# Fitting a nanobody to acids and aromatic rings

How does a binder grip a surface where acidic side chains sit among aromatic rings? Covering a ring is usually favorable, but covering a carboxylate strips away water that needs a polar replacement. That is the problem posed by this site on a putative sensory transduction regulator from Paracoccus homiensis.

Target sequence: MRSIVASLCLASLTAFGAAAQVPGDADVIEILMQERGFAVQRSIDQFGDPQIRSQIDGTRFSIYFYECAPGPCGSIQFVALFDGQPPPDPRRLNSWNRDFRFAKTYADRSGDVVVEMDVSLTDDGIGRNNFYDILDRWRVTLAEFRRYHNR

Starting nanobody: QVQLVESGGGSVQAGGSLRLSCAASGSISSIKAMAWFRQAPGKGREGVAVIRSKTYYDDAVKGRFTISQDNAKNTLYLQMNSLKPEDTAMYYCAAYVLVGSKRYRPTDDPTLYWGQGTQVTVSS

Structure prediction before any mutation:
Amino acid sequence: MRSIVASLCLASLTAFGAAAQVPGDADVIEILMQERGFAVQRSIDQFGDPQIRSQIDGTRFSIYFYECAPGPCGSIQFVALFDGQPPPDPRRLNSWNRDFRFAKTYADRSGDVVVEMDVSLTDDGIGRNNFYDILDRWRVTLAEFRRYHNR
Amino acid sequence: QVQLVESGGGSVQAGGSLRLSCAASGSISSIKAMAWFRQAPGKGREGVAVIRSKTYYDDAVKGRFTISQDNAKNTLYLQMNSLKPEDTAMYYCAAYVLVGSKRYRPTDDPTLYWGQGTQVTVSS
């Protein structure tokens, strides 16, 4: 009789920890982005990994997923491409990397300008509000980049 | 080392169904993931569905196509329902032997095997 009451009290402690973590799972990331008003298009990249395509303030970007086997992916990468016309000045790209935080920029081999931001998503994951802050930081990063590198 | 042979393509009217098969042979124990890709005339090759520890789909086919695998027969399948004219393409089976860290523009090709492809034509 007394043992049954003790068992019911212990069962309630396990529900809270799992809800706070955002893993490297494209299904979860899609839902969270949609909750923040992003239009999400799912695709598969050339490595057979999931890919999310979206846009923010008229700028297109992708999210690539890395280290995806066997479980949730270990990291994600936000990527925006800008055409390389006129050809980028590498010194301006370097100055942006020095003066701004979170993302990096460079010219790829085709001459396009890349802005990318990596986020580690391990077994510990990140909090939901932390992920929303990352989306806000990405918005600001793209806005700062466009203003600084008006090409 | 890995040979892939697709079958099951053909012509069908819009709304119809087809089931593609991909038989794998050779060094199949080294395969880490398998996928279906497609290429429409004049377009690049695009990913359709992949099976790894979890399945992923391109949004254009999600809910209509189902990827599956029969390990006993070393065969990958793509069940295609509610076919649309825009699904018309050459469909390729792909097998991934190495899964390395990819970057924003991968400079080395993963060890990746392709089949010869099977044509799917959907008329309106």
């Amino acid at each position: 009789m007394r043992s049954i009451v003790a068992s019911l009290c212990l069962a309630s402690l396990t529900a809270f920890g799992a809800a706070a973590q955002v893993p490297g799972d494209a299904d979860v990331i899609e839902i969270l982005m949609q909750e923040r008003g992003f239009a999400v298009q799912r695709s598969i990249d050339q490595f057979g990994d999931p890919q999310i395509r979206s846009q923010i303030d008229g700028t297109r970007f992708s999210i690539y997923f890395y280290e995806c086997a066997p479980g949730p992916c270990g990291s994600i990468q936000f990527v925006a491409l800008f055409d390389g016309q006129p050809p980028p000045d590498p010194r301006r790209l370097n100055s942006w990397n020095r003066d701004f935080r979170f993302a990096k920029t460079y010219a790829d081999r085709s001459g396009d300008v890349v802005v990318e931001m990596d986020v580690s998503l391990t077994d510990d994951g990140i909090g939901r509000n932390n992920f929303y802050d990352i989306l806000d930081r990405w918005r600001v990063t793209l806005a700062e980049f466009r203003r600084y590198h008006n090409r | 080392q890995v040979q892939l042979v697709e079958s099951g393509g053909g012509s069908v009217q819009a709304g119809g169904s087809l089931r593609l098969s991909c038989a794998a042979s050779g060094s199949i124990s080294s395969i880490k993931a398998m996928a279906w890709f497609r290429q429409a005339p004049g377009k690049g090759r695009e990913g359709v569905a992949v099976i790894r520890s979890k399945t992923y789909y391109d949004d254009a086919v999600k809910g209509r196509f189902t990827i599956s695998q029969d390990n006993a027969k070393n065969t990958l399948y793509l069940q295609m329902n509610s076919l649309k004219p825009e699904d018309t393409a050459m469909y390729y089976c792909a097998a991934y032997v190495l899964v390395g860290s990819k970057r924003y523009r991968p400079t080395d090709d993963p060890t990746l095997y392709w089949g010869q492809g099977t044509q799917v034509t959907v008329s309106s």

Every structure and binding outcome here is computed, with nothing measured in a lab. Residues are numbered sequentially along each chain, not by an antibody scheme. Each step alters the current lead, the best design so far, in its binding loops (CDRs).

## 1. Y96F, K102I, R103T and R105L

Problem: What happens when CDR3 gives up a hydroxyl and three positive charges?

Solution: Predicted affinity is lower, and the starting design remains the lead. Its Tyr96 hydrogen-bonds to the backbone of target Gln46 and Gly48, while its Lys102 forms salt bridges with target Asp45 and Asp49. The two arginines make little or no contact. Losing those polar bonds may hurt, but the variant has no reliable pose and no single change can be blamed.

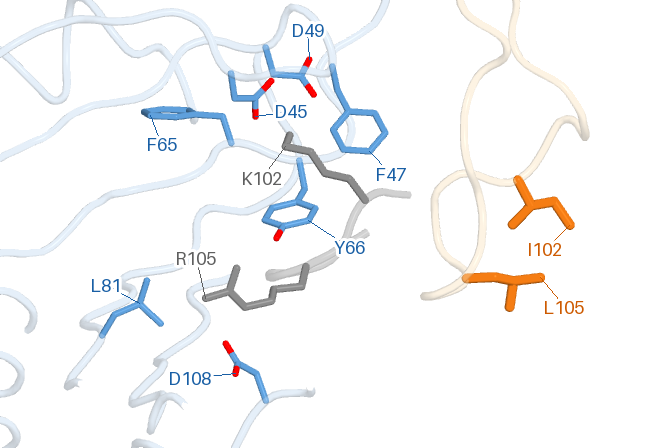
K102I and R105L overlaid on the earlier pose near target Asp45, Phe47 and Asp49, with old side chains gray, new ones orange and target residues blue. Only one of the repeated predictions is pictured each time, with dashes for its possible hydrogen bonds; the text goes by what most predictions agree on, which may be fewer bonds.

## 2. D58T

Problem: Can neutral threonine replace an aspartate in CDR2?

Solution: The change brings a large predicted loss. Binder Asp58 only grazes target Arg42, Ser43 and Ile44, yet the variant cannot be placed with confidence. Such light contacts do not explain the result.

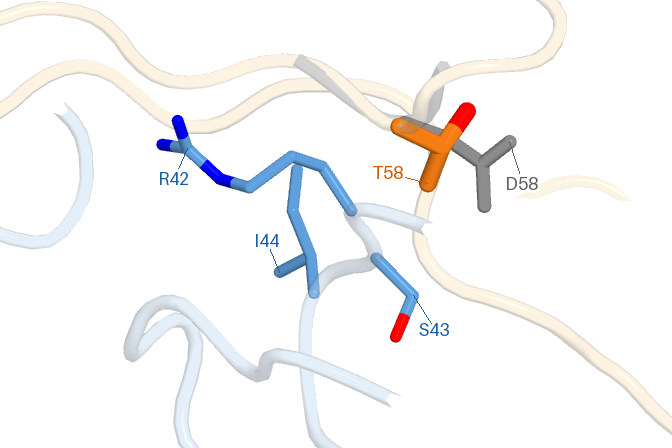
D58T overlaid on the earlier pose beside target Arg42, Ser43 and Ile44.

## 3. K54H

Problem: How does histidine compare with lysine in CDR2?

Solution: This variant is expected to be a much weaker binder. The lead's Lys54 forms salt bridges with target Asp25 and Asp27. Histidine is shorter and mostly neutral, so it probably cannot sustain them, though there is no dependable pose to check.

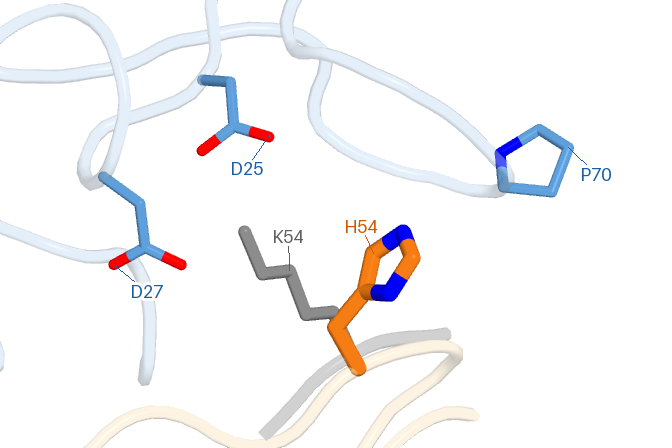
K54H overlaid on the earlier pose near target Asp25, Asp27 and Pro70.

## 4. K102R

Problem: Are lysine and arginine interchangeable at this CDR3 position?

Solution: Predicted affinity is far lower with arginine. Besides pairing with two aspartates, binder Lys102 lies against target Phe47 and Tyr66 and hydrogen-bonds to the backbone of target Phe65. The variant's placement is uncertain, but arginine's broad, flat tip may not fit where a compact amine does.

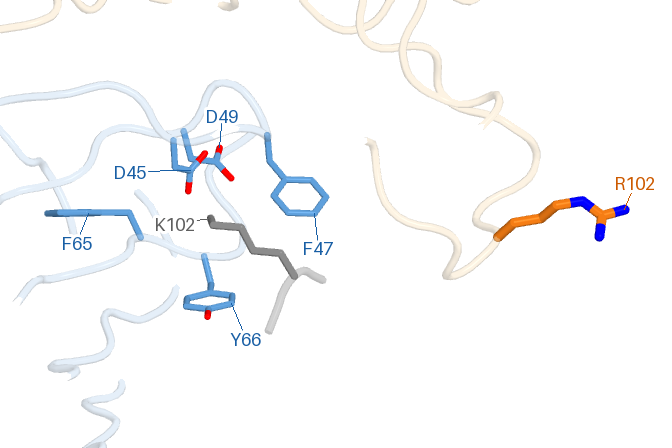
K102R overlaid on the earlier pose among target Asp45, Phe47, Asp49 and Tyr66.

## 5. K102L

Problem: What about hydrophobic leucine in the same place?

Solution: By the model, this design is far less likely to bind, and no clear pose emerges. Leucine could touch the target's rings but offers its acids nothing. Together with the arginine and isoleucine variants, this suggests that the spot needs both lysine's charge and its shape.

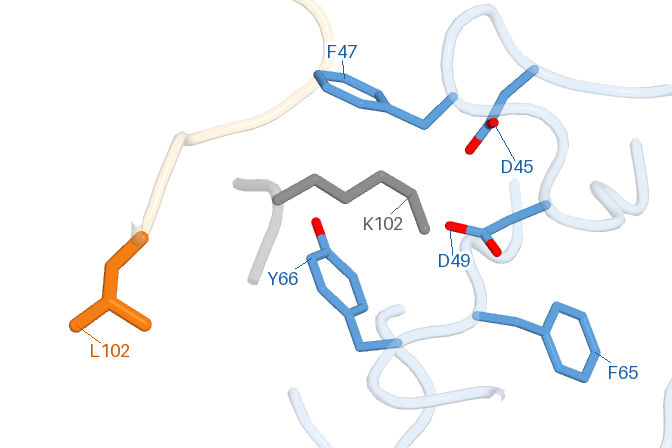
K102L overlaid on the earlier pose among target Asp45, Phe47, Asp49 and Tyr66.

## 6. R105F

Problem: What does trading a CDR3 arginine for an aromatic ring do?

Solution: The predicted loss is large. Binder Arg105 has no persistent target partner and the variant has no trustworthy pose, so the contacts leave this unexplained.

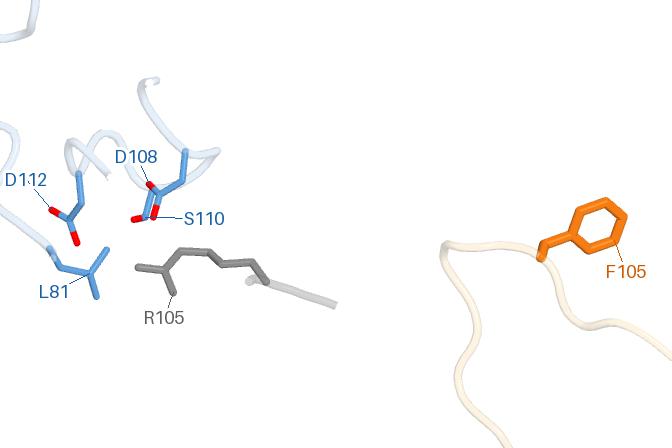
R105F overlaid on the earlier pose near target Leu81, Asp108 and Asp112.

## 7. P106E

Problem: How does CDR3 respond to glutamate in place of proline?

Solution: Predicted affinity drops steeply. Binder Pro106 merely brushes target Gln46 and Phe47, and the variant's position is unresolved. Glutamate may loosen the loop or bring unwelcome charge toward an acidic surface.

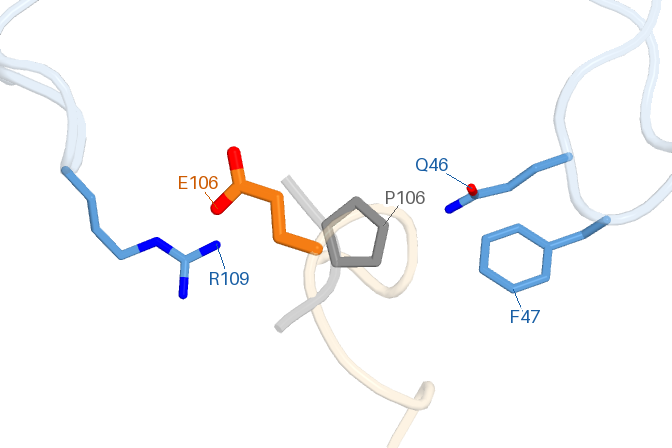
P106E with target Gln46, Phe47 and Arg109.

## 8. V50I

Problem: Does one extra carbon in CDR2 matter?

Solution: A far weaker binder is expected. The lead's Val50 rests against target Ile44 and Gly48. Glycine lets neighbors approach the backbone closely, so there may be no room for isoleucine, although no reliable pose confirms a clash.

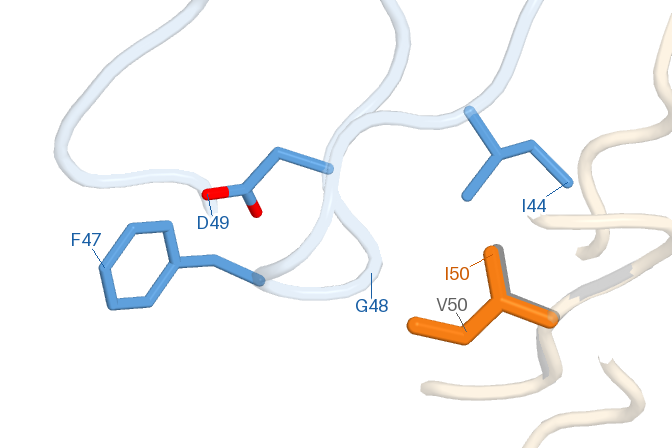
V50I overlaid on the earlier pose beside target Ile44 and Gly48.

## 9. R52S, S53L, Y57I and Y96K

Problem: What follows from three CDR2 changes plus a new CDR3 lysine?

Solution: The set gives a large predicted loss, so the starting design is still the current lead. The changes remove binder Arg52's salt bridge to target Asp49 and binder Tyr96's hydrogen-bonding hydroxyl. The lead's Ser53 and Tyr57 only skim the target. The variant cannot be placed reliably, and the four effects cannot be separated.

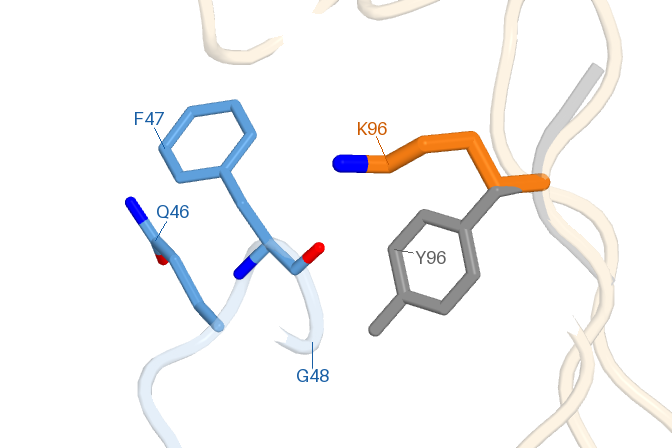
Y96K overlaid on the earlier pose near target Gln46, Phe47 and Gly48.

## 10. Y96I

Problem: What if this CDR3 tyrosine alone becomes isoleucine?

Solution: Predicted affinity is higher, and Y96I joins the current lead. Tyrosine packs against target Phe47 and Gly48 and bonds to the target backbone, whereas isoleucine only grazes Phe47. Elsewhere, binder Leu112 settles against that ring, and binder Asp59 no longer sits near the like charge of target Glu30. These adjustments may explain the gain, and tyrosine's hydrogen bonds appear dispensable.

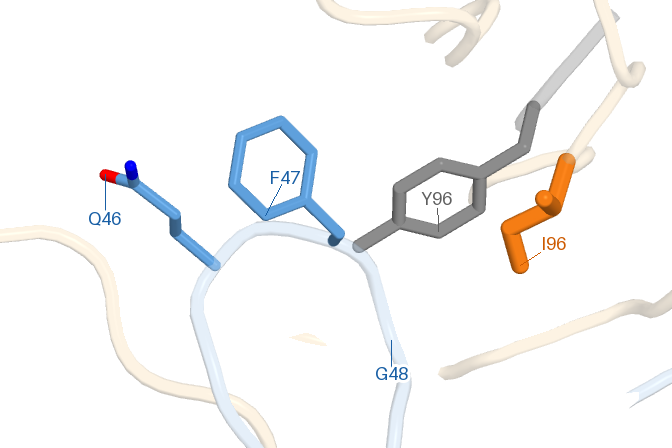
Y96I with target Gln46, Phe47 and Gly48.

## 11. K32N, Y104S, R105K and D108G

Problem: How does one CDR1 change combine with three smaller residues in CDR3?

Solution: The result is a predicted gain, and all four changes carry forward. None of the old residues makes more than a light contact. Now binder Ser104 hydrogen-bonds to target Gln77 and Glu116. Binder Lys105 forms salt bridges with target Asp45 and Asp49, lies against the target's Phe47, Tyr64 and Tyr66, and bonds to its Phe65 backbone. This is much the role that binder Lys102 plays in the starting design, which suggests that CDR3 has shifted.

Binder Gly108 brushes target Phe47, binder Asn32 has no steady partner, and binder Leu112 loses its packing. New hydrogen bonds link binder Arg45 and Ser53 to target Gln46 and Cys68, respectively, although binder Arg103 now approaches the like charge of target Arg109. The credit belongs to the set as a whole.

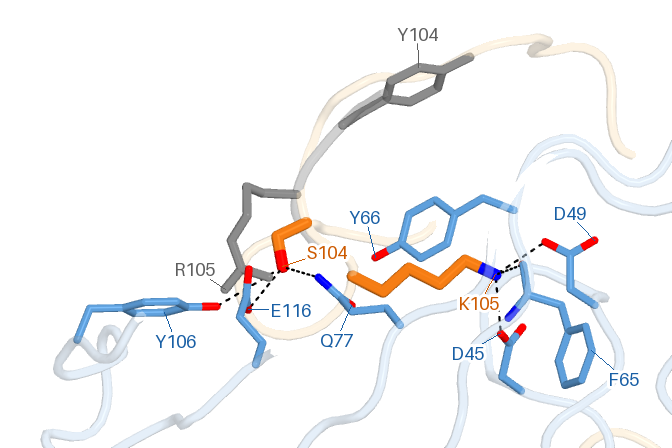
R105K and Y104S, with the old binder overlaid on the new pose, near target Asp45, Asp49, Gln77 and Glu116.

## 12. Y56H, Y57S, S104A and D109G

Problem: What comes of shrinking two residues each in CDR2 and CDR3?

Solution: The model makes binding much less likely and finds no convincing pose. In the current lead, Tyr56 packs against target Ala26 and Pro50, while binder Tyr57 and Asp109 touch only lightly. Alanine also lacks the hydroxyl that binder Ser104 offers target Gln77 and Glu116. Lost packing, lost bonds or both could be responsible.

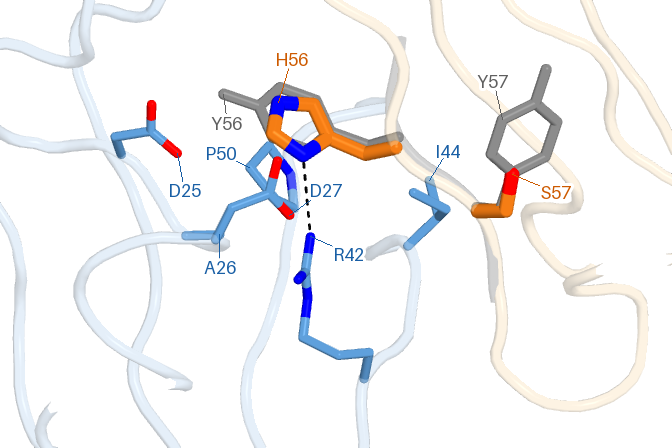
Y56H and Y57S with target Ala26, Arg42, Ile44 and Pro50.

## 13. R52K, Y56F, Y57F and P110Y

Problem: How do three conservative CDR2 swaps fare alongside a new CDR3 tyrosine?

Solution: Predicted affinity is far lower. The lead's Arg52 pairs with target Asp49 and bonds to the backbone of target Phe47 and Gly48, a network lysine may struggle to copy. Its Pro110 fits against target Gln46 and Phe47, where tyrosine could be too bulky. Binder Tyr56 and Tyr57 also lose their hydroxyls, and with four changes and an uncertain pose, the cause stays open.

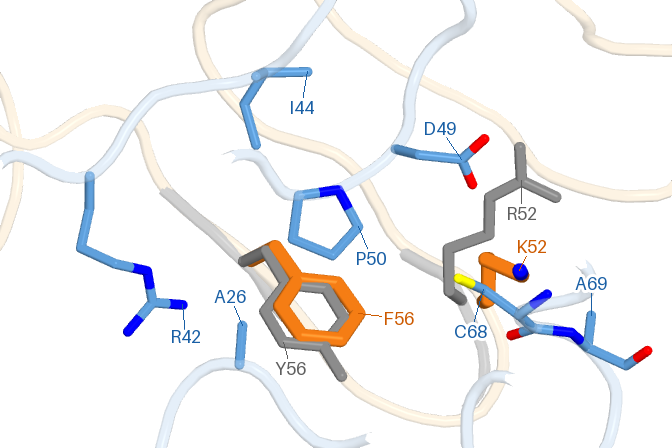
R52K and Y56F overlaid on the earlier pose near target Ala26, Asp49, Pro50 and Cys68.

## 14. P106L

Problem: Can leucine stand in for this CDR3 proline?

Solution: Predicted affinity is about the same, so the current lead keeps proline. Its Pro106 now rests on target Val79 and Val114, while leucine meets target Tyr64 and Val79. The variant loses hydrogen bonds to target Cys68 and Gln77, but also the like-charge approach to target Arg109. These effects may roughly cancel.

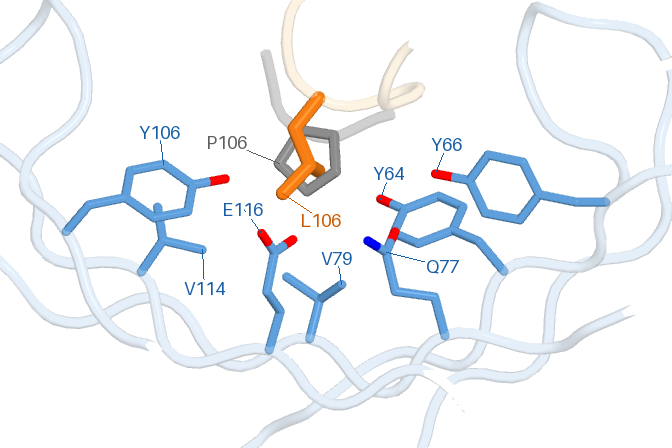
P106L with target Tyr64, Val79 and Val114.

## 15. S53K, D58Y, S104Y and P106R

Problem: What do four larger side chains across CDR2 and CDR3 do?

Solution: They produce a large predicted loss, with no settled pose. The lead's Ser53 bonds to the backbone of target Cys68 and Gly71, and its Asp58 lies against target Ser43. Its Ser104 has polar partners, and its Pro106 covers two target valines. Crowding, or charge against those valines, is plausible, but no change is tested alone.

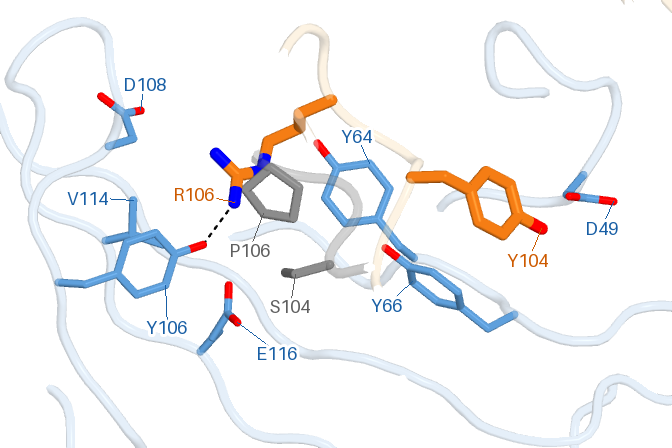
P106R and S104Y with target Tyr64, Tyr106, Val114 and Glu116.

## 16. G108R

Problem: What happens when a CDR3 glycine becomes arginine?

Solution: Predicted binding is essentially unchanged, and the current lead stays. Binder Arg108 packs against target Phe47, which glycine only brushes. The added contact apparently brings no net benefit.

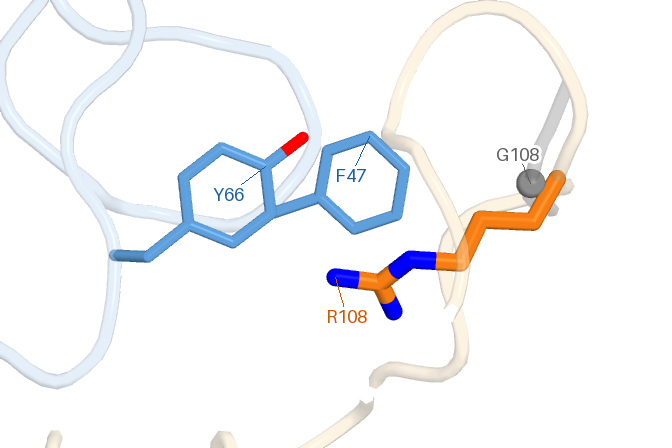
G108R with target Phe47 and Tyr66.

## What this target wants

The best design comes from step 11 and carries K32N, Y96I, Y104S, R105K and D108G. It is expected to be a much stronger binder than the starting nanobody, and its interface is modelled with confidence.

Final sequence: QVQLVESGGGSVQAGGSLRLSCAASGSISSINAMAWFRQAPGKGREGVAVIRSKTYYDDAVKGRFTISQDNAKNTLYLQMNSLKPEDTAMYYCAAIVLVGSKRSKPTGDPTLYWGQGTQVTVSS

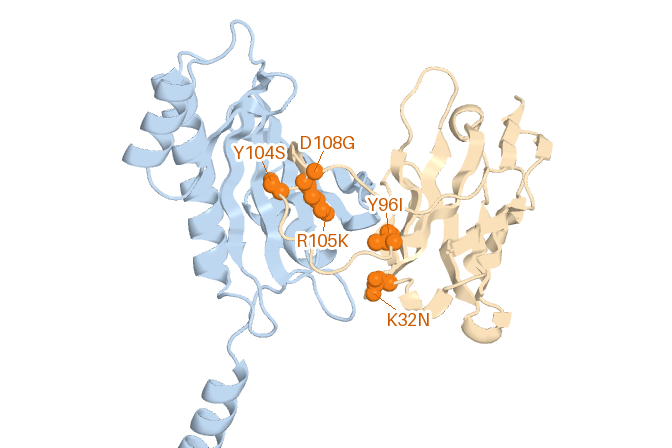
The whole final complex, with the target pale blue, the binder pale orange and side chains that differ from the start as orange spheres.

The predictions favor a CDR3 lysine, at position 105 in the final design, whose amine reaches target Asp45 and Asp49 while its carbon chain lies among aromatic rings. Around it, they favor a small hydrogen-bonding residue at binder position 104, nonpolar proline or leucine at 106, and isoleucine over tyrosine at 96. Binder Pro110 adds packing against target Phe47, and binder position 108 accepts glycine or arginine.

In CDR2, they favor keeping Arg52 and Lys54 to meet the target's aspartates, compact Val50 and aromatic Tyr56 for packing, and Asp58 for less obvious reasons. Binder Asp59 contributes backbone bonding to target Arg42.

The predictions argue against removing the charges that pair with the target's acids or enlarging snugly placed side chains. Even swaps as mild as lysine to arginine or valine to isoleucine can carry a large predicted cost here.